# Designing a nanobody against a DUF2508 domain protein

The target was a DUF2508 domain-containing protein from Bacillota.

Target sequence: MPKTAAREQHVNASDLSPEQQKLLRDVLKAREEWRAAHSYFNNASDPALVDHAILLLEAAERKYMFLLKEAKAQGLTVDAF

Starting nanobody, numbered sequentially rather than by an antibody scheme: QVQLVESGGGLVQAGGSLRLSCAVSGRTSDILLVGWFRQAPGKEREFVATIEWIFGSTLYADSVKGRFTISRDTAKNMVFLQMNSLKIEDTALYYCAVLERGRGYKVLTPDSYSYWGQGTQVTVSS

The predicted pose of the binder on its target:
């Protein structure tokens, strides 16, 4: 996902609707799931584990990118690394 | 279709360094991994390293870990292999290859990679 940001907007959690708060939590959880999948892929050496790890990584990436796109559409700022 | 062109190979003394480049063109939206394989005379192609296209997660063959670094520049559609502390056994024809999104990936074997470059020769001399 390309990052072309001239400006990021930070919003305190207390200013968010309940739906926006859940979206932010979901984005952060998806980021942690991606970090776990990334570490698993980086450290796999058994061919069967490597093949499993790339499936998990692909799934985690798709979920994270989808949620980031949703957050950006609502004006929420989430730093992505 | 995806096209791949390798460059940067050459003759280098043991202990030296080379940097290989792979220019990726065509339809890049379905790329999951871009990897490097190598083939020495009389041997099968063997996995060297791979990088996940979107977020840059990497995986290395044990024989090159700590000496080789794979990287990519998605704005320029380039993948690189920095090869340091080269050994005579690193002599081979080096290929870049693309693994596209799909089911049943075999990351460490050539069979799951659907597009290949023509290769660039690396020769390490004593």
């Amino acid at each position: 996902m390309p990052k072309t940001a001239a400006r990021e907007q930070h919003v305190n959690a207390s200013d968010l609707s309940p739906e926006q708060q859940k979206l932010l939590r979901d984005v952060l959880k998806a980021r942690e799931e991606w970090r776990a999948a990334h570490s698993y892929f980086n450290n796999a050496s058994d061919p069967a584990l490597v093949d499993h790890a790339i499936l998990l990584l692909e799934a985690a990436e798709r979920k994270y990118m989808f949620l980031l796109k949703e957050a950006k559409a609502q004006g929420l700022t989430v730093d992505a690394f | 279709q995806v096209q791949l062109v390798e460059s940067g190979g050459g003759l280098v003394q043991a202990g030296g360094s080379l940097r290989l480049s792979c220019a990726v063109s065509g339809r890049t939206s379905d790329i999951l991994l871009v990897g490097w394989f190598r083939q020495a005379p009389g041997k099968e192609r063997e996995f060297v390293a791979t990088i996940e296209w979107i977020f840059g997660s990497t995986l290395y063959a044990d024989s090159v870990k700590g000496r080789f670094t794979i990287s990519r520049d998605t704005a320029k559609n380039m993948v690189f292999l920095q090869m340091n502390s080269l050994k005579i056994e690193d002599t081979a024809l080096y290929y870049c290859a693309v693994l596209e999104r799909g089911r049943g990936y075999k990351v460490l074997t050539p069979d799951s990679y659907s597009y290949w470059g023509q290769g660039t020769q690396v020769t390490v001399s004593s």

Every structure and every effect on binding described here was computed, not measured.

1. Glu52Tyr, in the nanobody's CDR2 loop, gave a better predicted binder than the starting design. The original glutamate lay against target Leu57 and Glu61, which put two negative charges close together. Tyrosine kept both neighbours, formed a hydrogen bond to Glu61 and also reached target Ile54. Trading a likely repulsion for a hydrogen bond probably outweighed the packing lost elsewhere, between binder Ile54 and target Met65 and between binder Arg101 and target Glu58. This variant became the parent, the design on which the next substitution was made.

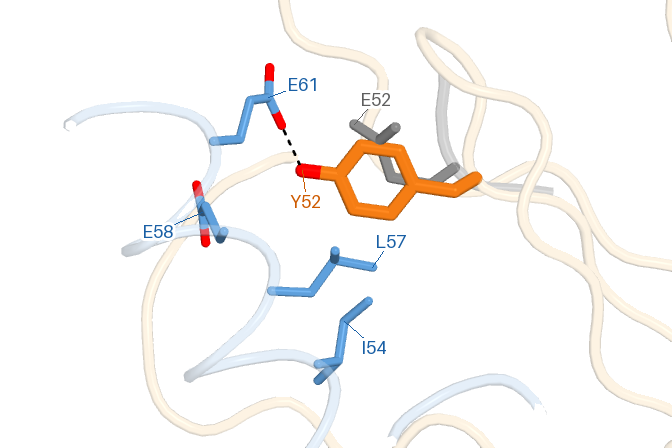
Glu52Tyr, with the old side chain in gray, the new one in orange, and target Ile54, Leu57, Glu58 and Glu61 in blue. Only one of the repeated predictions is pictured each time, with dashes for its possible hydrogen bonds; only those that persist from model to model count as bonds in the text.

2. Phe55Gly, also in CDR2, made a better predicted binder than the parent. Phenylalanine had rested against target Trp34, His38, Glu61 and Met65, whereas glycine only grazed Trp34 and His38. With the ring gone, however, binder Tyr52 gave up its contact with target Ile54 and gained packing and a hydrogen bond with target Trp34, while binder Ile54 reached target Phe81. The extra room or backbone freedom of glycine may have let its neighbours settle into better positions. The substitution was carried forward.

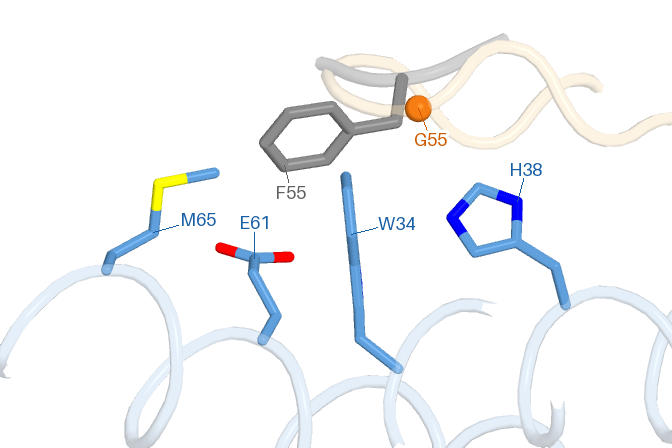
Phe55Gly, shown with target Trp34, His38, Glu61 and Met65.

3. The Tyr52Lys variant was a far poorer predicted binder. Lysine formed salt bridges with target Glu58 and Glu61 and lay along target Ile54 and Leu57, which might seem a good match for an acidic patch. But the tyrosine's contacts with target Trp34 and His38 disappeared, and binder Leu33 and Ile54 lost hydrophobic contacts of their own. Complementary charge apparently could not replace the fit of the aromatic ring, and Tyr52 stayed.

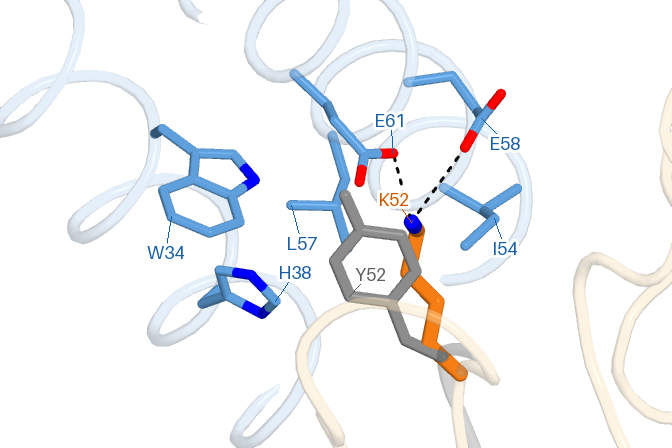
Tyr52Lys among target Trp34, His38, Ile54, Leu57, Glu58 and Glu61.

4. Lys106Ser, in CDR3, left predicted binding about the same. The lysine had formed a salt bridge with target Asp51, which the short serine hardly reached. This suggests that the bridge contributed little overall, as can happen when water competes for the charged groups. The parent kept its lysine.

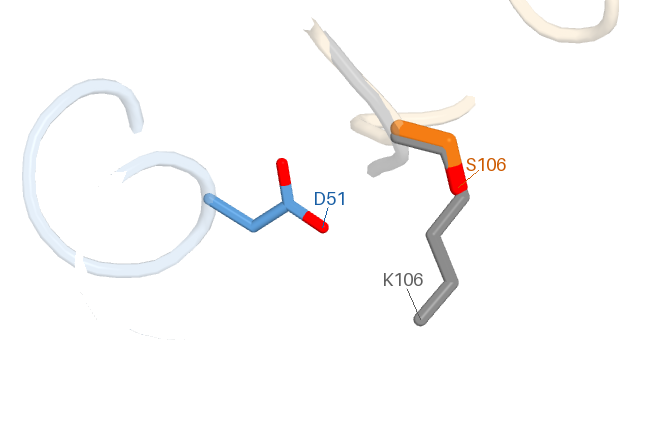
Lys106Ser beside target Asp51.

5. With Tyr52Ala, the nanobody was a poorer predicted binder. Alanine only brushed target His38 and Leu57, and it had no hydroxyl to keep the hydrogen bonds to target Trp34 and Glu61. The surrounding contacts shifted too: binder Leu33 and Thr50 met target Phe41, while binder Ser57 lost touch with it. The rearrangement evidently did not make up for the missing tyrosine, and the substitution was dropped.

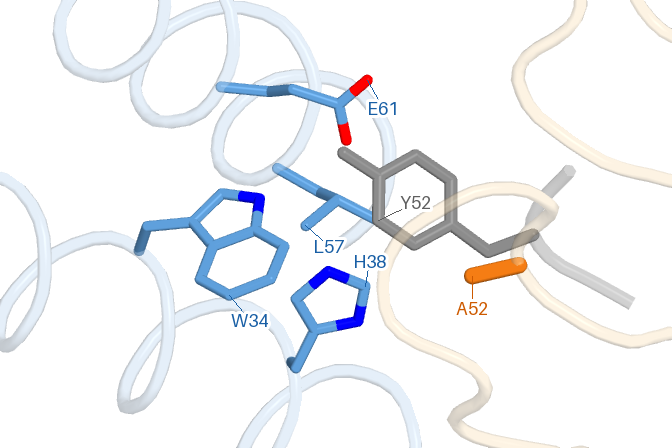
Tyr52Ala with target Trp34, His38, Leu57 and Glu61.

6. Gly55Gln produced a poorer predicted binder than the parent. Glutamine pressed against target Trp34 and His38, where glycine had made only faint contact, but the hydrogen bond from binder Ser57 to His38 was lost. Filling the space at position 55 may have disturbed a more useful interaction nearby. Glycine was retained.

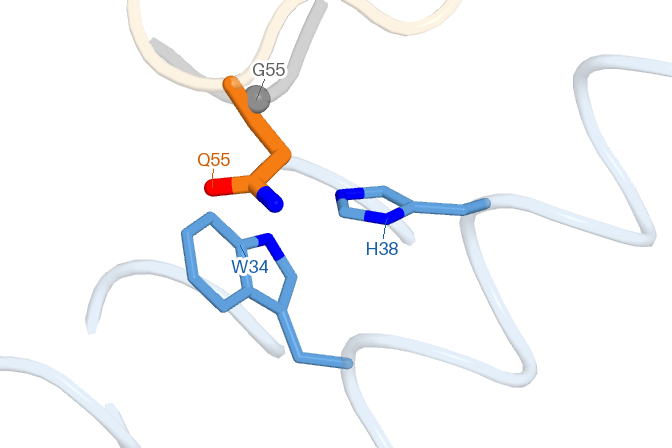
Gly55Gln next to target Trp34 and His38.

7. Arg101Glu, in CDR3, was a far poorer predicted binder and was discarded. In the parent, the arginine lay against target Glu58 and formed a salt bridge with target Glu61. The variant could not be placed reliably on the target, so its contacts are unknown. A reasonable inference is that reversing the charge both removed an attraction and introduced repulsion from these glutamates.

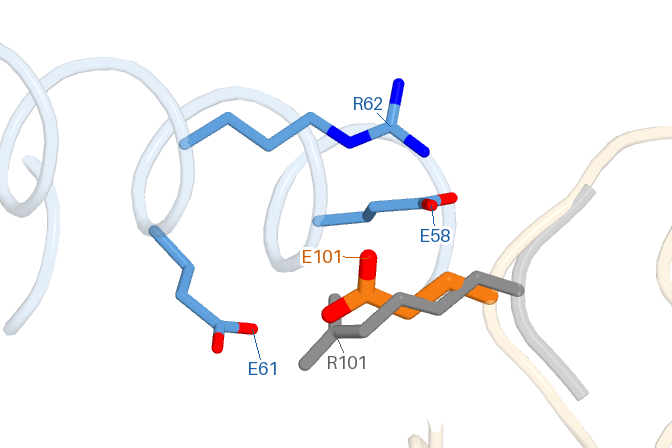
Arg101Glu, shown with target Glu58, Glu61 and Arg62.

8. In CDR1, Leu32Glu gave a far poorer predicted binder. The leucine had nestled against target Ile54 and Glu58, and after the change no trustworthy model of the complex emerged. In the parent's arrangement, glutamate would put a negative charge beside both a hydrophobic side chain and another acid, which would probably suit neither. Leucine stayed.

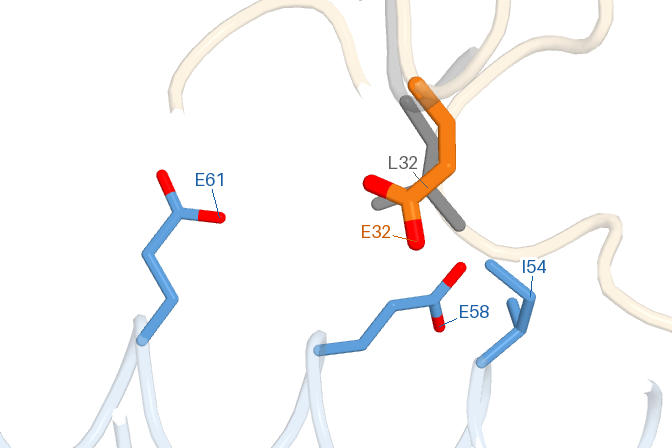
Leu32Glu with target Ile54, Glu58 and Glu61.

9. The CDR2 variant Thr58Val was about as good a predicted binder as the parent. Threonine and valine each formed a backbone hydrogen bond to target Asn42. The two are similar in size and branching, and a main-chain bond does not need the threonine hydroxyl, which probably explains the tolerance. The parent was left unchanged.

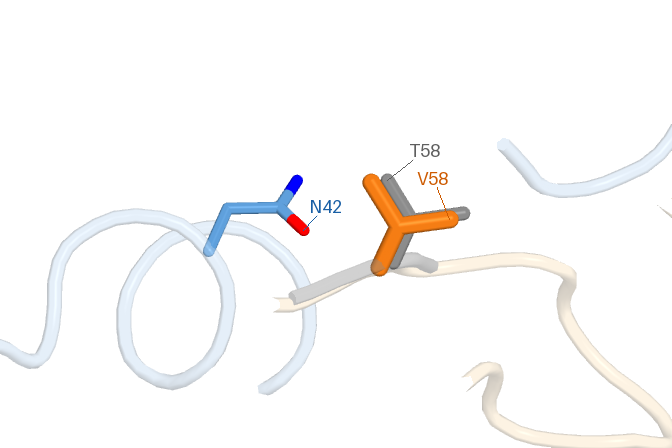
Thr58Val beside target Asn42.

10. Arg101Ser made the nanobody a far poorer predicted binder, with no dependable placement on the target. Serine has neither the charge for arginine's salt bridge to target Glu61 nor the length that let it lie along target Glu58. Since a neutral residue also fared badly, added repulsion was probably not the whole story for Arg101Glu. The arginine itself seemed to matter, and it was kept.

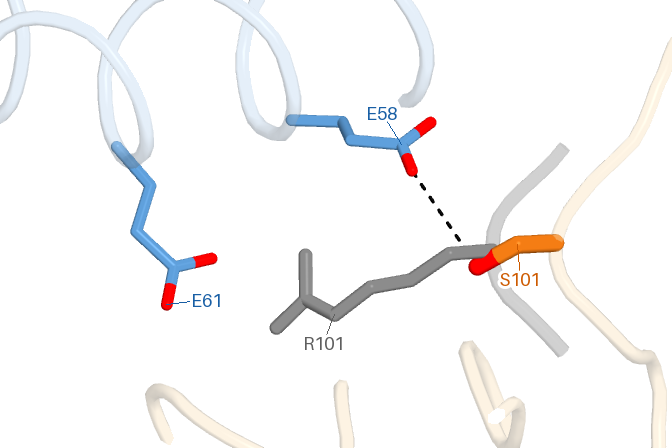
Arg101Ser with target Glu58 and Glu61.

11. Leu33Trp, in CDR1, resulted in a poorer predicted binder. Tryptophan kept the leucine's contact with target Ile54 and added target Phe41, and CDR3 picked up contacts with target Asp51 and Glu58. Against that, binder Leu32 came away from target Ile54, and binder Val107 lost both its contact with target Val50 and its backbone hydrogen bond to Asp51. The bulky ring may have gained its place at its neighbours' expense. It was not carried forward.

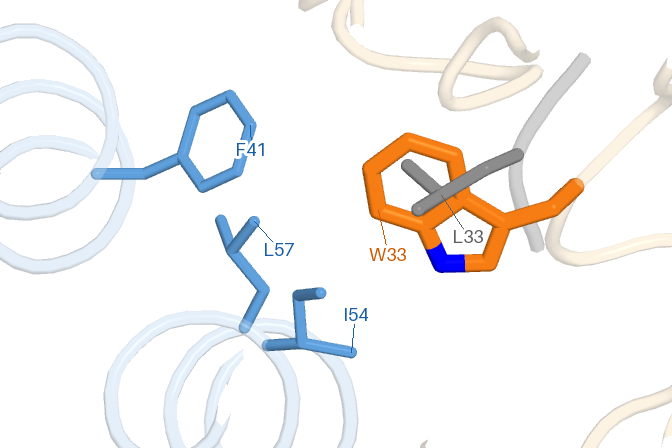
Leu33Trp among target Phe41, Ile54 and Leu57.

12. Gly55Ser was a poorer predicted binder than the parent. Serine made closer contact with target Trp34 and His38 than glycine had, and even formed a hydrogen bond to His38. Meanwhile, binder Tyr52 and Ile54 both lost their hold on Trp34, including the tyrosine's hydrogen bond. Glycine stayed, having now outperformed phenylalanine, glutamine and serine, which suggests that even a small side chain here interfered with how the rest of CDR2 sat.

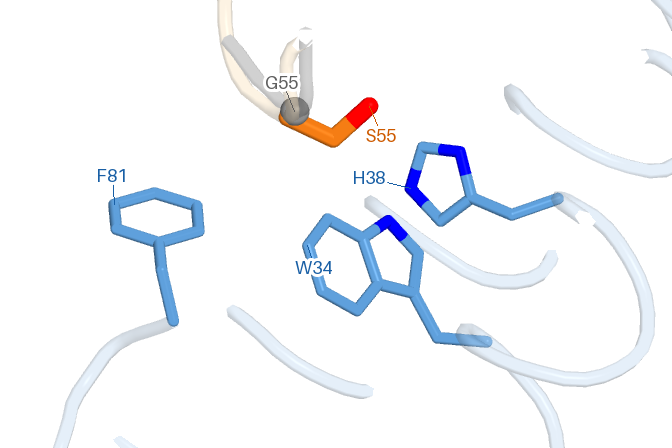
Gly55Ser, shown with target Trp34, His38 and Phe81.

13. Lys106Asn yielded a poorer predicted binder and was set aside. The salt bridge to target Asp51 gave way to a backbone hydrogen bond with the same residue. Elsewhere, binder Gly102 gained a backbone hydrogen bond to target Glu58, and binder Ile54 lost contact with target Phe81. Serine had given up the same salt bridge at no clear cost, so the contacts do not readily explain this result.

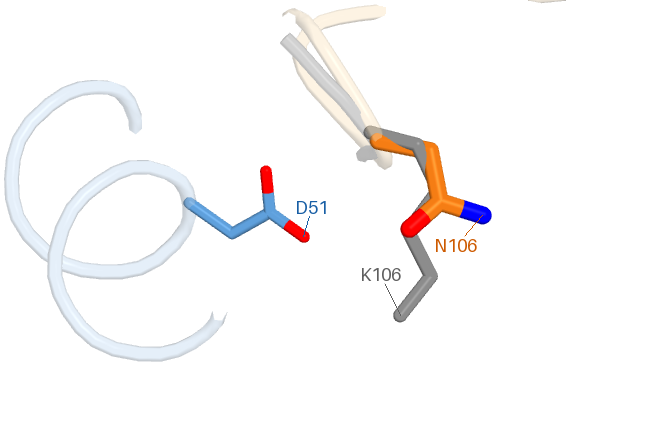
Lys106Asn next to target Asp51.

14. With Ser57Thr, in CDR2, the nanobody was a better predicted binder. Like serine, threonine sat against target His38 and Phe41 and formed a hydrogen bond to the histidine, in this case to its backbone. Binder Leu33, Thr50 and Val107 all came into contact with Phe41, although binder Ile54 lost target Phe81. Threonine keeps the hydroxyl while adding a methyl group, which may have helped the loops close more snugly around Phe41. This variant became the new parent.

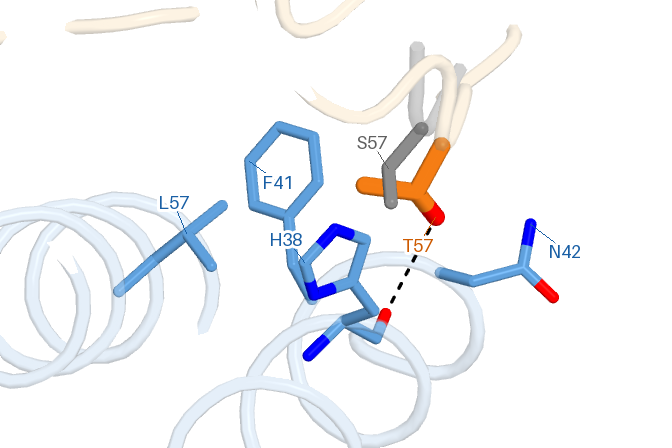
Ser57Thr among target His38, Phe41, Asn42 and Leu57.

15. Thr57Gln gave a far poorer predicted binder. Glutamine still touched target His38 and Phe41 and extended to Asn42, but the hydrogen bond to the His38 backbone was gone. So were the backbone bond from binder Thr58 to Asn42 and the contacts of binder Leu33 and Thr50 with Phe41. The site appeared to suit a short side chain with a hydroxyl better than a long, flexible amide, and threonine remained.

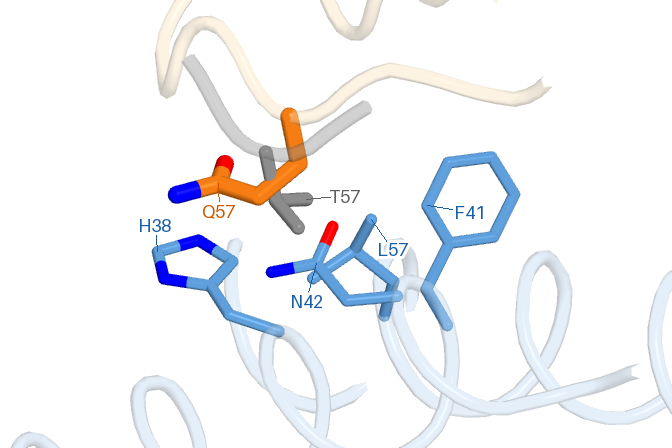
Thr57Gln with target His38, Phe41, Asn42 and Leu57.

16. The Leu32Val variant was a far poorer predicted binder and was not kept. Its position on the target was too uncertain for contacts to be read. Valine is hydrophobic, but it is shorter than leucine and branches closer to the backbone, so it may have failed to reach target Ile54 and Glu58 or may have reshaped CDR1. Together with Leu32Glu, this suggested that leucine's shape mattered as well as its hydrophobicity.

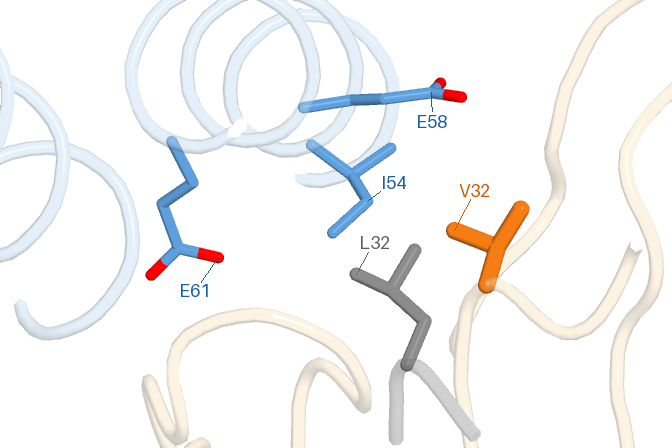
Leu32Val, shown with target Ile54, Glu58 and Glu61.

17. Tyr52Arg produced a far poorer predicted binder, for which no reliable complex could be modelled. Arginine could in principle pair with target Glu61, but it is unlikely to reproduce the way tyrosine fitted among target Trp34, His38 and Leu57 while hydrogen bonding to Trp34 and Glu61. As with lysine, a positive charge seemed a poor exchange for that fit. The parent kept Tyr52.

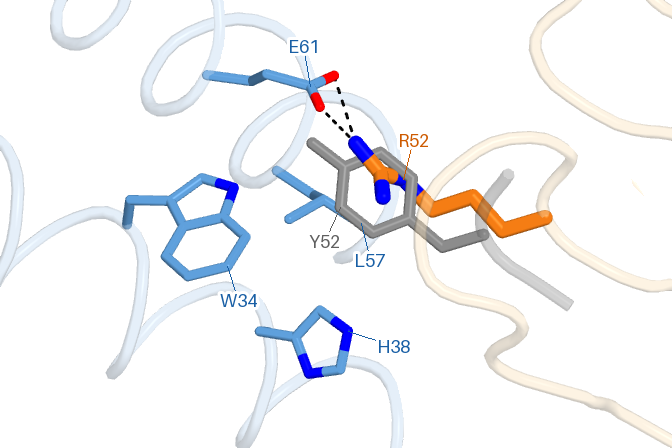
Tyr52Arg with target Trp34, His38, Leu57 and Glu61.

The best design overall was variant 14, carrying Glu52Tyr/Phe55Gly/Ser57Thr, all in CDR2. It was a far better predicted binder than the starting nanobody, although confidence in its modelled interface was only moderate.

Final sequence: QVQLVESGGGLVQAGGSLRLSCAVSGRTSDILLVGWFRQAPGKEREFVATIYWIGGTTLYADSVKGRFTISRDTAKNMVFLQMNSLKIEDTALYYCAVLERGRGYKVLTPDSYSYWGQGTQVTVSS

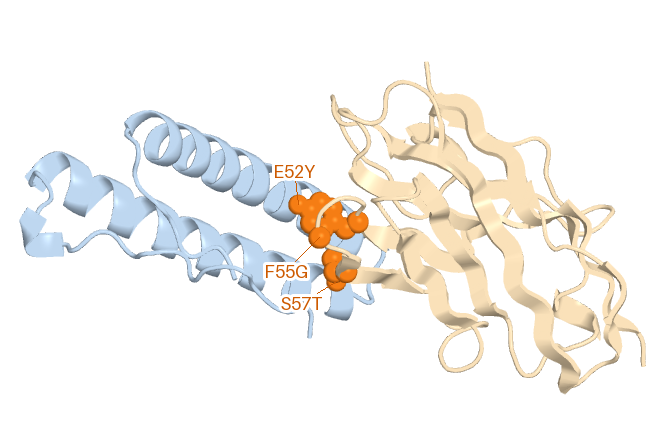
The whole final complex, with the target in pale blue, the nanobody in pale orange and the side chains that differ from the start as orange spheres.

The predictions favored a binder that covered the target's helical surface around Trp34, Phe41, Val50, Ile54 and Leu57 while offering polar partners to its Glu58 and Glu61. In CDR2, that meant tyrosine at binder position 52, with a ring for packing and a hydroxyl for hydrogen bonds, glycine at 55, and a compact threonine at 57 against target His38 and Phe41. Elsewhere they favored leucine at binder positions 32 and 33, over target Ile54, and arginine at 101, paired with target Glu61. Binder Thr50, Ile54, Leu59, Tyr105, Val107 and Leu108 also lined the modelled interface, but were never varied. Binder position 58 tolerated valine, and 106 tolerated serine but not asparagine.

The predictions disfavored either charge or a small alanine at binder position 52, every side chain tried at 55, a long amide at 57, a shorter or acidic residue at 32, a bulky ring at 33, and an acidic or small neutral residue at 101. On this target, they tended to reward side chains that left their neighbours well seated over those that only added contacts of their own.